# Fitting a helical minibinder to antitermination protein Q

The binder covers a mostly helical surface of antitermination protein Q from Xenorhabdus. A hydrophobic patch lies at its centre, bordered by tyrosines, charged side chains and loops.

Target sequence: MDKPKLAWVLYCYAHSLDYRYQVEICEYLWGGFLAGQTNRRLSIKVSTRLKGLVWLAVQQRAKGCRSENFLSYTRSELASLTGVSLYNWKNNYAAHWIALVELCENMDREALQDIIRLRIKQKSDHDL

Starting binder, 90 residues: MYSEKEKKAFELAEKFIEKFSNKGFSKEELKEMKRAVELFVLLKDYFEELSEEEIEKILDELKEIKKKDVRVSKFATIVQSKMLALILSR

Predicted starting complex, target first:
Amino acid sequence: MDKPKLAWVLYCYAHSLDYRYQVEICEYLWGGFLAGQTNRRLSIKVSTRLKGLVWLAVQQRAKGCRSENFLSYTRSELASLTGVSLYNWKNNYAAHWIALVELCENMDREALQDIIRLRIKQKSDHDL
Amino acid sequence: MYSEKEKKAFELAEKFIEKFSNKGFSKEELKEMKRAVELFVLLKDYFEELSEEEIEKILDELKEIKKKDVRVSKFATIVQSKMLALILSR
Repeated sequence: MDKPKLAWVLYCYAHSLDYRYQVEICEYLWGGFLAGQTNRRLSIKVSTRLKGLVWLAVQQRAKGCRSENFLSYTRSELASLTGVSLYNWKNNYAAHWIALVELCENMDREALQDIIRLRIKQKSDHDL
Repeated sequence: MYSEKEKKAFELAEKFIEKFSNKGFSKEELKEMKRAVELFVLLKDYFEELSEEEIEKILDELKEIKKKDVRVSKFATIVQSKMLALILSR
């Protein structure tokens, strides 16, 4: 299991608050977000603002952390946090926010699949 | 008793919280928010100097702060997100 997927599992399901895992998760998600940008380069302003949203997307989709306080942010709150109008949010940020959230869902699914593969491998090695 | 790393964390947290003093947070909320910032600074800037016991105490205290109030928890998460964004901006 690669380091970002391990960090995701430890954060979400083992309730680790180790800051280094949080950094690995954010770097992985941001890298995946940039890789998904095919036909449009982000302005420096948009990119800087979106970087500030990565961890919020993690909090909204992290299943193991939802047992604490409710951490969903409204569109109005997100626009305010990025320092843009709700109109600007809708036109220039909302699709990117959705993409960040979907990356978190994909990371969660892939990390759980990797755990399943490791358990099958360990069982096969034991049976040998 | 406050170590040098704790004194540095207190200074940075005070500076950061000044940005929110006029944003409609109560005095009690600002104190809890400041404490969350202090703890995140220790984790961000001093984690390699922290023992496993110190890290666990910090993480337990952050968990307790986040449990007390949804508004404080949402703020603490925003602070954490801003600190993580600085790492992404290098």

The binder's fourth helix makes most of the contacts, lying across the target's Val23, Cys26 and Trp55 and reaching its Tyr73. The second and third helices meet an edge formed by the target's Leu17, Tyr19 and Arg20. All structures and effects on binding here are computed from a model's assessment of the interface, and none is measured.

## The target's Tyr73 loop

The first trial puts serine in place of Lys74 on the binder's fourth helix. The lysine forms a salt bridge with the target's Glu77, hydrogen-bonds to the backbone of its Ser72, and holds its Tyr73 through packing and a backbone hydrogen bond. This substitution is expected to reduce affinity, so the starting design remains the running best. The variant cannot be placed reliably on the target, probably because serine offers neither the reach nor the charge of lysine.

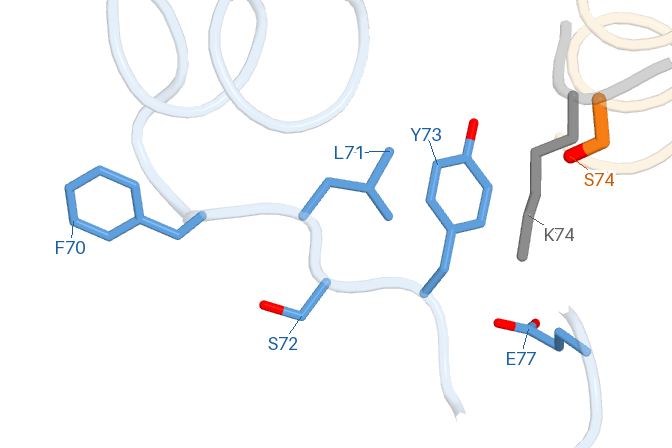
Serine (orange) in place of the binder's Lys74 (gray), with target residues including Ser72, Tyr73 and Glu77 in blue. In every panel, a dashed line is a polar contact in that particular model; the text goes by what most predictions agree on, which may be fewer bonds.

## The target's Tyr19 edge and the binder's periphery

Next comes tyrosine in place of Phe47, a residue of the binder's second helix that rests against the target's Arg20. Predicted affinity hardly moves, and phenylalanine stays. The tyrosine hydrogen-bonds to the target's Asp18 and Arg20 and touches its Tyr19, but such bonds may only repay the cost of displacing water.

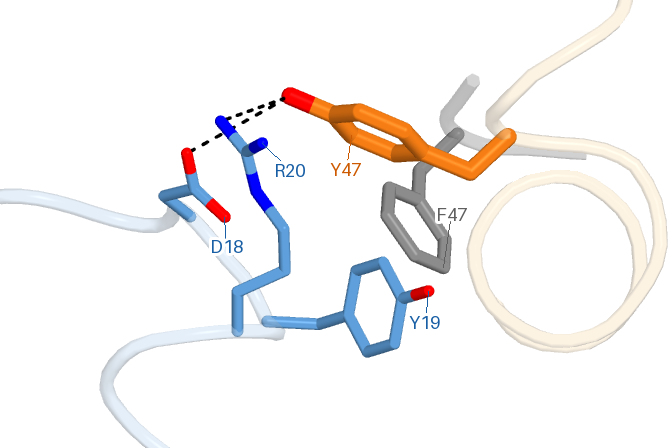
Tyrosine in place of the binder's Phe47, beside the target's Asp18, Tyr19 and Arg20.

On the binder's third helix, a trial puts phenylalanine in place of Leu59, which touches the target's Leu17. The substitution is expected to enhance affinity greatly, and this variant becomes the running best. The new ring lies against the target's Tyr19, and the binder settles differently: its Ile55 also meets that tyrosine, its Glu52 pairs with the target's Arg20, and its Glu56 approaches the like-charged target Asp18. Meanwhile binder Phe47 leaves target Arg20, and binder Leu88 leaves target Cys26 and Val54. Aromatic packing, together with the accompanying shift, probably accounts for the gain.

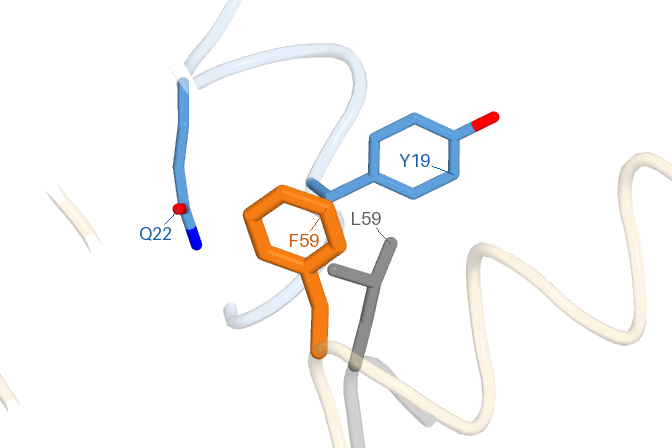
Phenylalanine in place of the binder's Leu59, near the target's Tyr19 and Gln22, with the old binder overlaid on the new pose.

Serine in place of Lys68 alters a binder loop residue with no lasting hold on the target. Affinity is expected to stay much the same, and the substitution is dropped. Serine likewise finds no partner, which may explain the indifference.

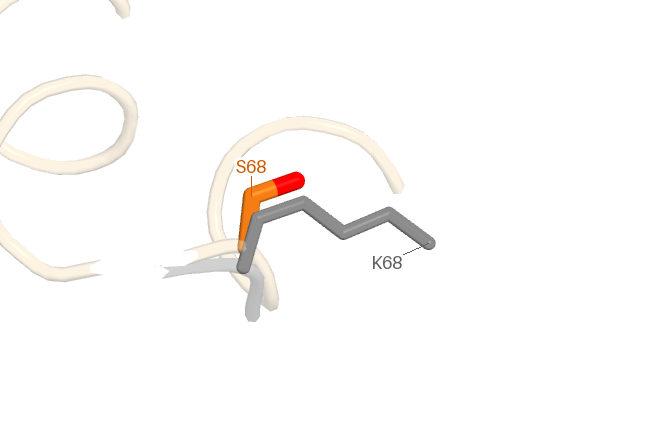
Serine in place of Lys68 in a binder loop.

Another trial puts valine in place of Glu56 on the binder's third helix. The glutamate touches the target's Tyr19 and forms a salt bridge with its Arg20, though it also sits near its Asp18. A reduction in affinity is expected, so glutamate is kept. Valine preserves the tyrosine contact, and binder Leu88 regains target Cys26, but the salt bridge is gone. A short, nonpolar, β-branched residue may be a poor match for both the helix and its charged surroundings.

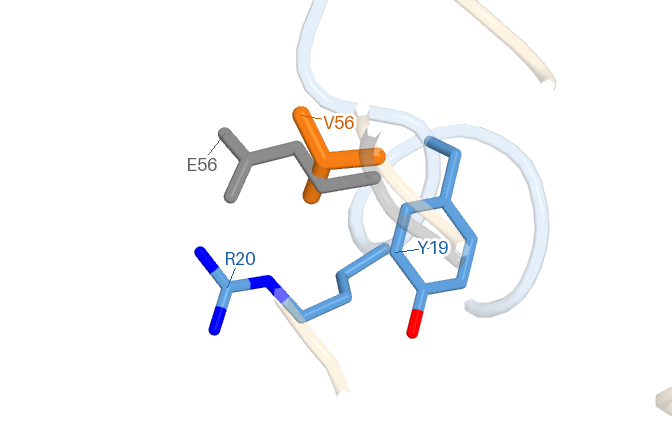
Valine in place of the binder's Glu56, with the target's Tyr19 and Arg20.

With isoleucine in place of Phe47, the binder changes at a position that no longer touches the target consistently. The prediction is for similar affinity, and the running best stands. Isoleucine also stays clear of the target. Elsewhere, binder Glu52 loses its salt bridge and binder Leu88 trades target Trp30 for Cys26, apparently at little net cost.

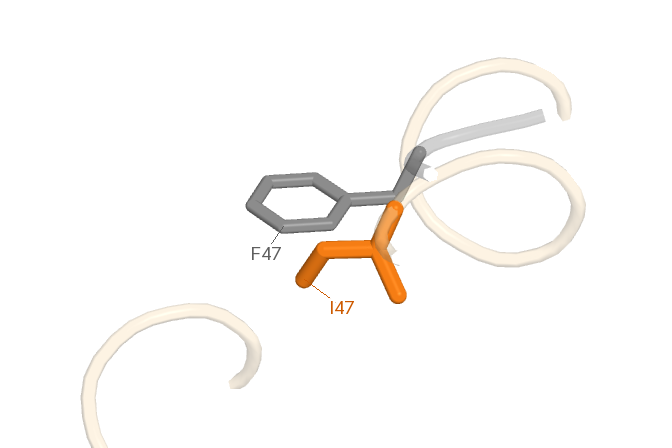
Isoleucine in place of Phe47 on the binder's second helix.

## Around the target's Trp55 and Leu17

One trial combines phenylalanine in place of Leu43 with alanine in place of Ser81. The binder's Leu43, on the second helix, has no stable target contact in the running best. Its Ser81, on the fourth, hydrogen-bonds to the backbone of target Gly52 and nestles against target Trp55 and Leu56. The pair is expected to enhance affinity, and both are carried forward. Alanine keeps the packing without the hydrogen bond, phenylalanine finds no regular partner, and binder Leu88 recovers target Cys26 and Val54. Alanine may suit the hydrophobic setting, or phenylalanine may improve the binder's internal packing, but neither can be credited alone.

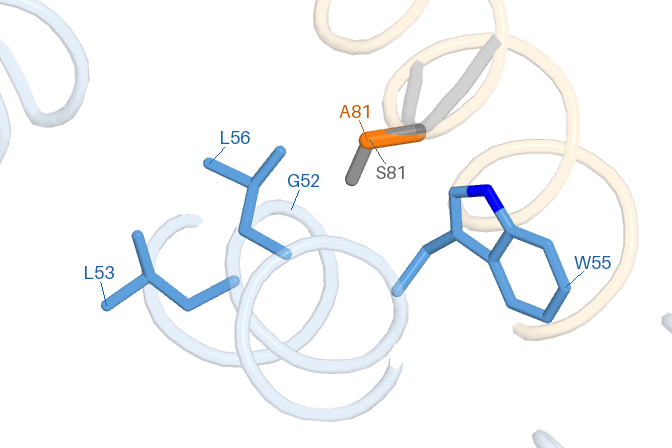
Alanine in place of the binder's Ser81, against the target's Gly52, Trp55 and Leu56.

Glycine in place of Lys68 returns to the binder loop position that stands apart from the target. No appreciable change in affinity is expected, and lysine remains. Glycine makes no persistent contact either, and binder Leu88 slips away from target Val54 with no evident penalty.

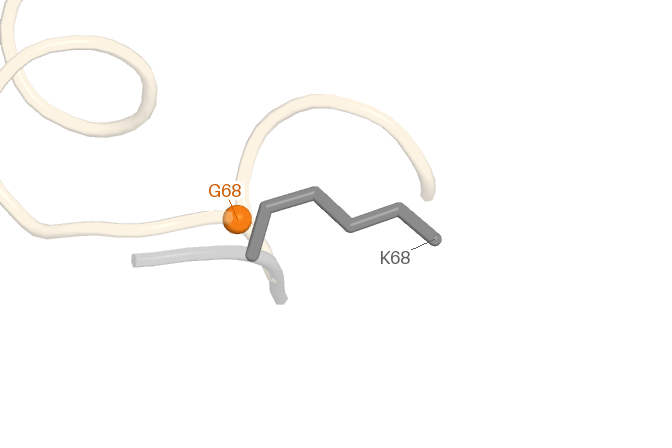
Glycine in place of Lys68 in a binder loop.

The next substitution is aspartate in place of Ala81, whose methyl group points from the binder toward the target's Trp55 and Leu56. It is expected to reduce affinity sharply and is set aside. No dependable bound arrangement emerges. The likely difficulty is burying a carboxylate in a tight, nonpolar space with no positive charge to balance it.

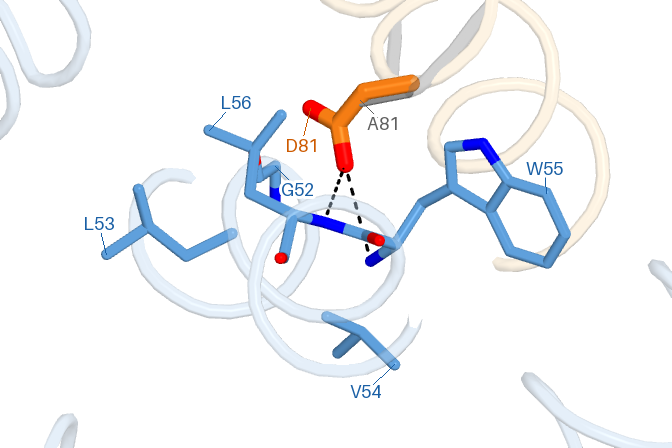
Aspartate in place of the binder's Ala81, with the target's Gly52 through Leu56.

Alanine in place of Lys63 shortens a side chain on the binder's third helix that leans on the target's Leu17. Enhanced affinity is expected, making this the running best. Alanine only grazes that leucine, while binder Lys66 gains a hydrogen bond to target Gln59 and binder Leu88 loses target Val54. Removing a long, charged side chain may let the helix sit more comfortably, and alanine's preference for helices could also help.

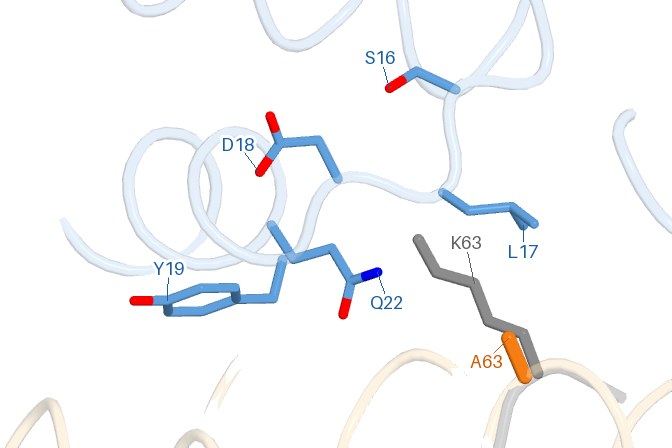
Alanine in place of the binder's Lys63, near the target's Leu17, Tyr19 and Gln22.

A paired trial puts isoleucine in place of Phe47 and serine in place of Ala81. The binder's phenylalanine lies away from the target, whereas its alanine meets target Trp55 and Leu56. Expected affinity is about level, so neither substitution is adopted. Isoleucine remains unengaged, and serine keeps the packing while restoring the hydrogen bond to target Gly52. Since the isoleucine alone was neutral earlier, either small residue seems acceptable at binder position 81, a reason for caution in attributing the earlier paired gain to alanine.

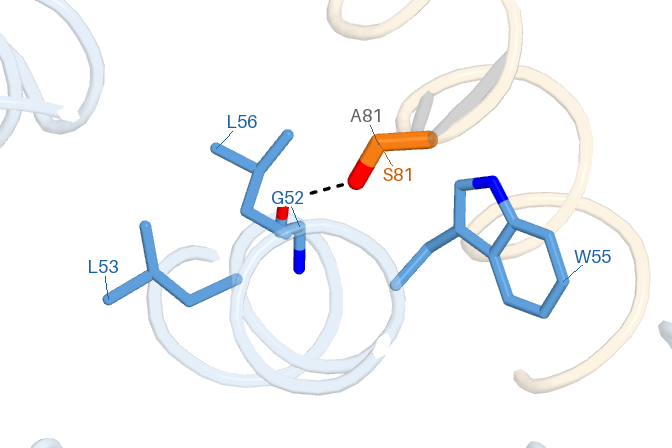
Serine in place of the binder's Ala81, with the target's Gly52, Trp55 and Leu56.

## The charged rims and the hydrophobic centre

Near the end of the binder's fourth helix, glutamate goes in place of Ser89, which hydrogen-bonds to the target's Lys51. This is expected to leave affinity essentially unchanged, and serine is retained. Glutamate lies along that lysine, forms a salt bridge with it and hydrogen-bonds to target Thr48. At the rim, competition from water probably limits what these interactions add.

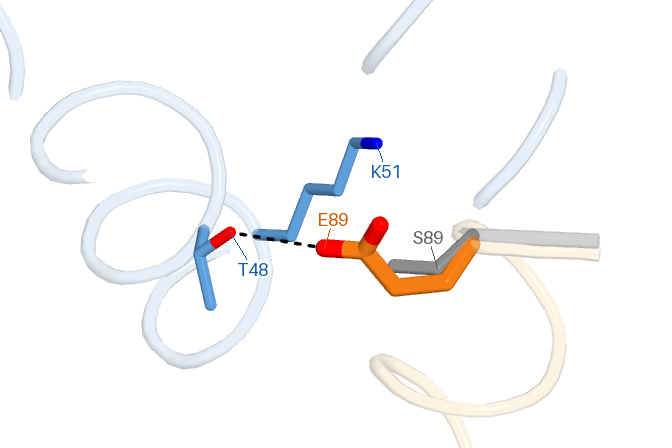
Glutamate in place of the binder's Ser89, with the target's Thr48 and Lys51.

Arginine in place of Glu56 reverses the charge of a binder residue whose only consistent partner is now the target's Tyr19. Predicted affinity holds steady, and the running best is unchanged. Arginine keeps that contact and pairs with target Asp18, but also comes close to target Arg20, so attraction and repulsion may cancel.

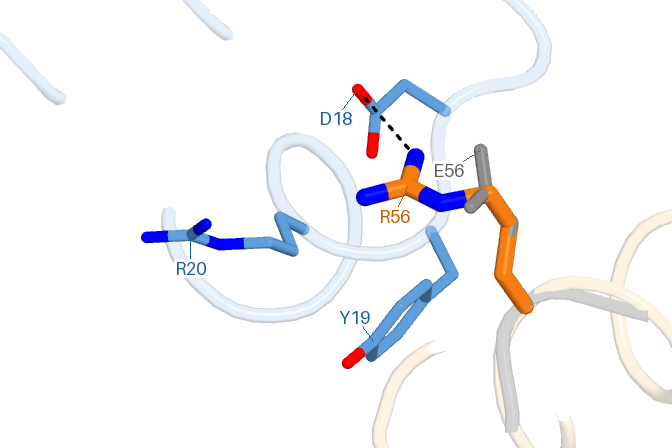
Arginine in place of the binder's Glu56, beside the target's Asp18, Tyr19 and Arg20.

At the centre, a trial puts tryptophan in place of Leu84, a binder residue seated among the target's Gln22, Val23, Cys26 and Trp55. The substitution is expected to reduce affinity, and leucine stays. Tryptophan keeps those neighbours, reaches target Tyr19 and hydrogen-bonds to target Gln22, while binder Leu88 regains target Val54. However, the binder's Lys74 and Gln80 lose their respective hydrogen bonds to target Ser72 and Gln22, and its Ile87 leaves target Val23. The bulky ring seems to make its contacts at the expense of the rest of the helix.

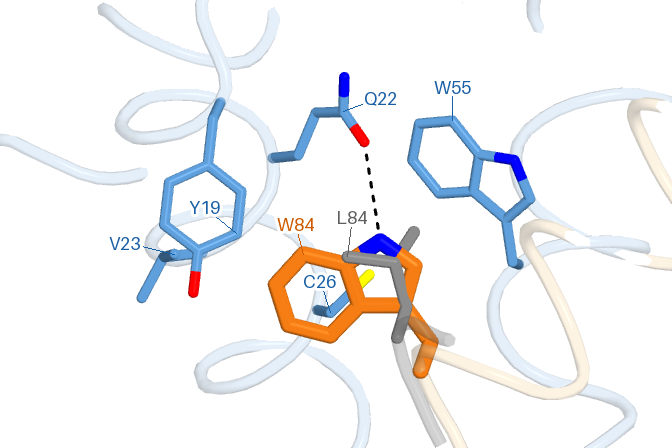
Tryptophan in place of the binder's Leu84, among the target's Tyr19, Gln22, Val23, Cys26 and Trp55.

Lysine in place of Glu56 again changes the binder where it touches the target's Tyr19. Little effect on affinity is expected, and glutamate is kept. Lysine maintains the same contact. With glutamate, arginine and lysine all comparable, valine's loss in an earlier design may owe more to shape or helix preference than to the missing negative charge.

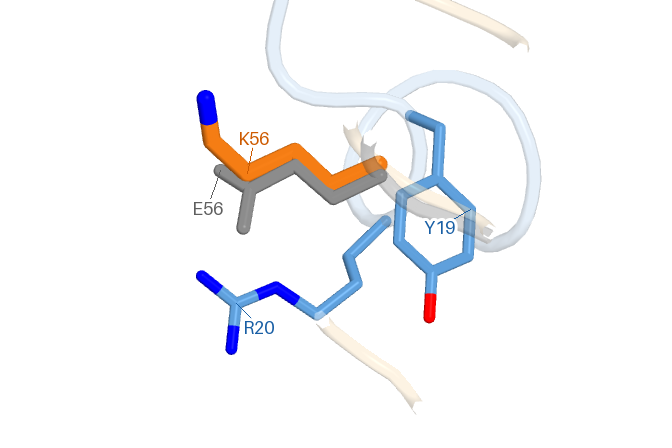
Lysine in place of the binder's Glu56, with the target's Tyr19 and Arg20.

Lysine in place of Leu84 then comes together with glutamine in place of Leu88. The first of these binder leucines fills the site by target Val23 and Trp55, and the second lies against target Cys26, Glu27, Trp30 and Lys51. A large reduction in affinity is expected, so both leucines remain. The modelled binder has no well-defined position on the target. Polar groups probably cannot replace the hydrophobic packing, although this trial does not separate the two effects.

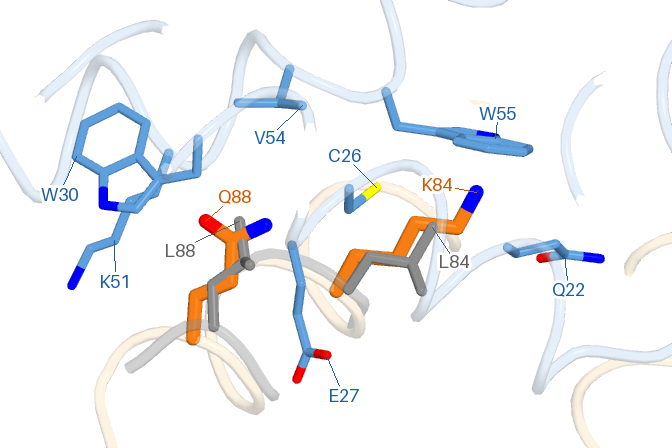
Lysine and glutamine in place of the binder's Leu84 and Leu88, overlaid on the earlier pose near the target's Cys26, Trp30 and Trp55.

## The flanks at the target's Tyr19 and Lys51

Valine in place of Ile55 trims a side chain on the binder's third helix that contacts the target's Tyr19. Affinity is predicted to be comparable, and isoleucine stays. Valine still reaches the ring, suggesting that the extra carbon contributes little.

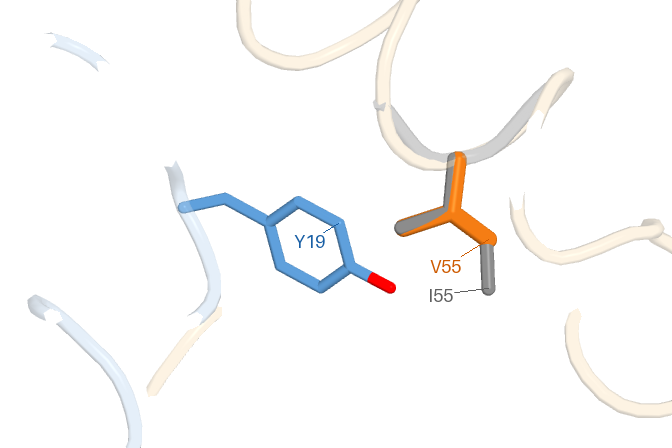
Valine in place of the binder's Ile55, against the target's Tyr19.

Along the same binder helix, methionine goes in place of Asp60, which just brushes the target's Leu17. The expected effect on affinity is neutral, and the substitution is not taken up. Methionine makes fuller contact with the leucine, so the contacts alone do not explain the absence of a gain.

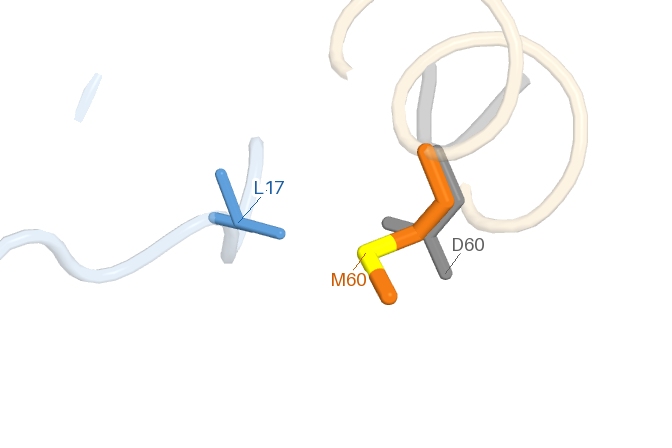
Methionine in place of the binder's Asp60, beside the target's Leu17.

On the binder's fourth helix, serine in place of Ala85 accompanies aspartate in place of Leu88. Both original residues touch the target's Lys51, and the leucine also covers its Cys26, Glu27 and Trp30. Together the substitutions are expected to reduce affinity severely, and neither is kept. Serine only skims target Lys51 and Gly52. Aspartate still touches that lysine but gives up the other packing and sits near the negative target Glu27, while binder Ser89 loses its hydrogen bond. Lost hydrophobic contact and charge repulsion are plausible causes, though the new serine may contribute.

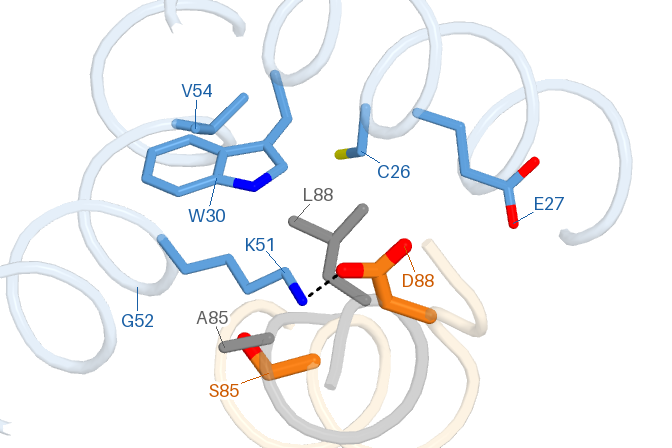
Serine and aspartate in place of the binder's Ala85 and Leu88, near the target's Cys26, Glu27, Trp30 and Lys51.

## The whole interface

The best design overall has phenylalanine in place of both Leu43 and Leu59, and alanine in place of both Lys63 and Ser81. Its interface is modelled with confidence, and its predicted affinity is far above that of the starting binder.

Final binder: MYSEKEKKAFELAEKFIEKFSNKGFSKEELKEMKRAVELFVLFKDYFEELSEEEIEKIFDELAEIKKKDVRVSKFATIVQAKMLALILSR

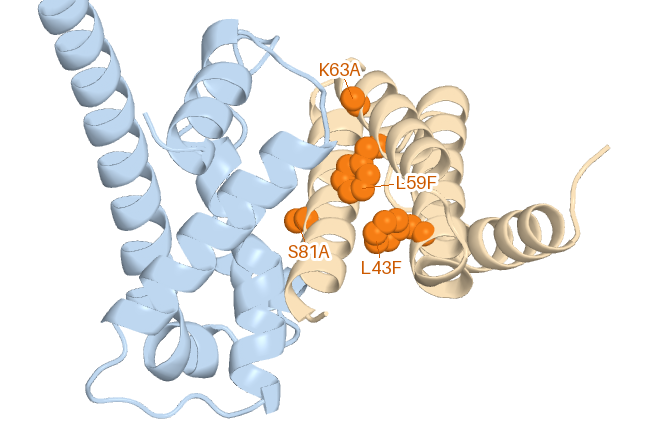
The final complex, with the target pale blue, the binder pale orange and side chains that differ from the start as orange spheres.

The predictions favor a binder whose fourth helix carries the interface, with leucine-sized hydrophobic side chains at positions 84 and 88 and a small residue, alanine or serine, at 81. They also favor lysine at binder position 74, reaching the target's Tyr73 and Glu77. The binder's Thr77, Ile78, Gln80 and Ile87 complete this face in the model, though no trial varies them.

On the binder's third helix, the preference is for phenylalanine at 59 against the target's Tyr19, alanine at 63, and a long polar residue of either charge, rather than valine, at 56. Extra hydrogen bonds and salt bridges at the rim bring little predicted benefit. The main things to avoid in the binder are a charge at 81, a ring as large as tryptophan at 84, and charged or polar replacements for the central leucines.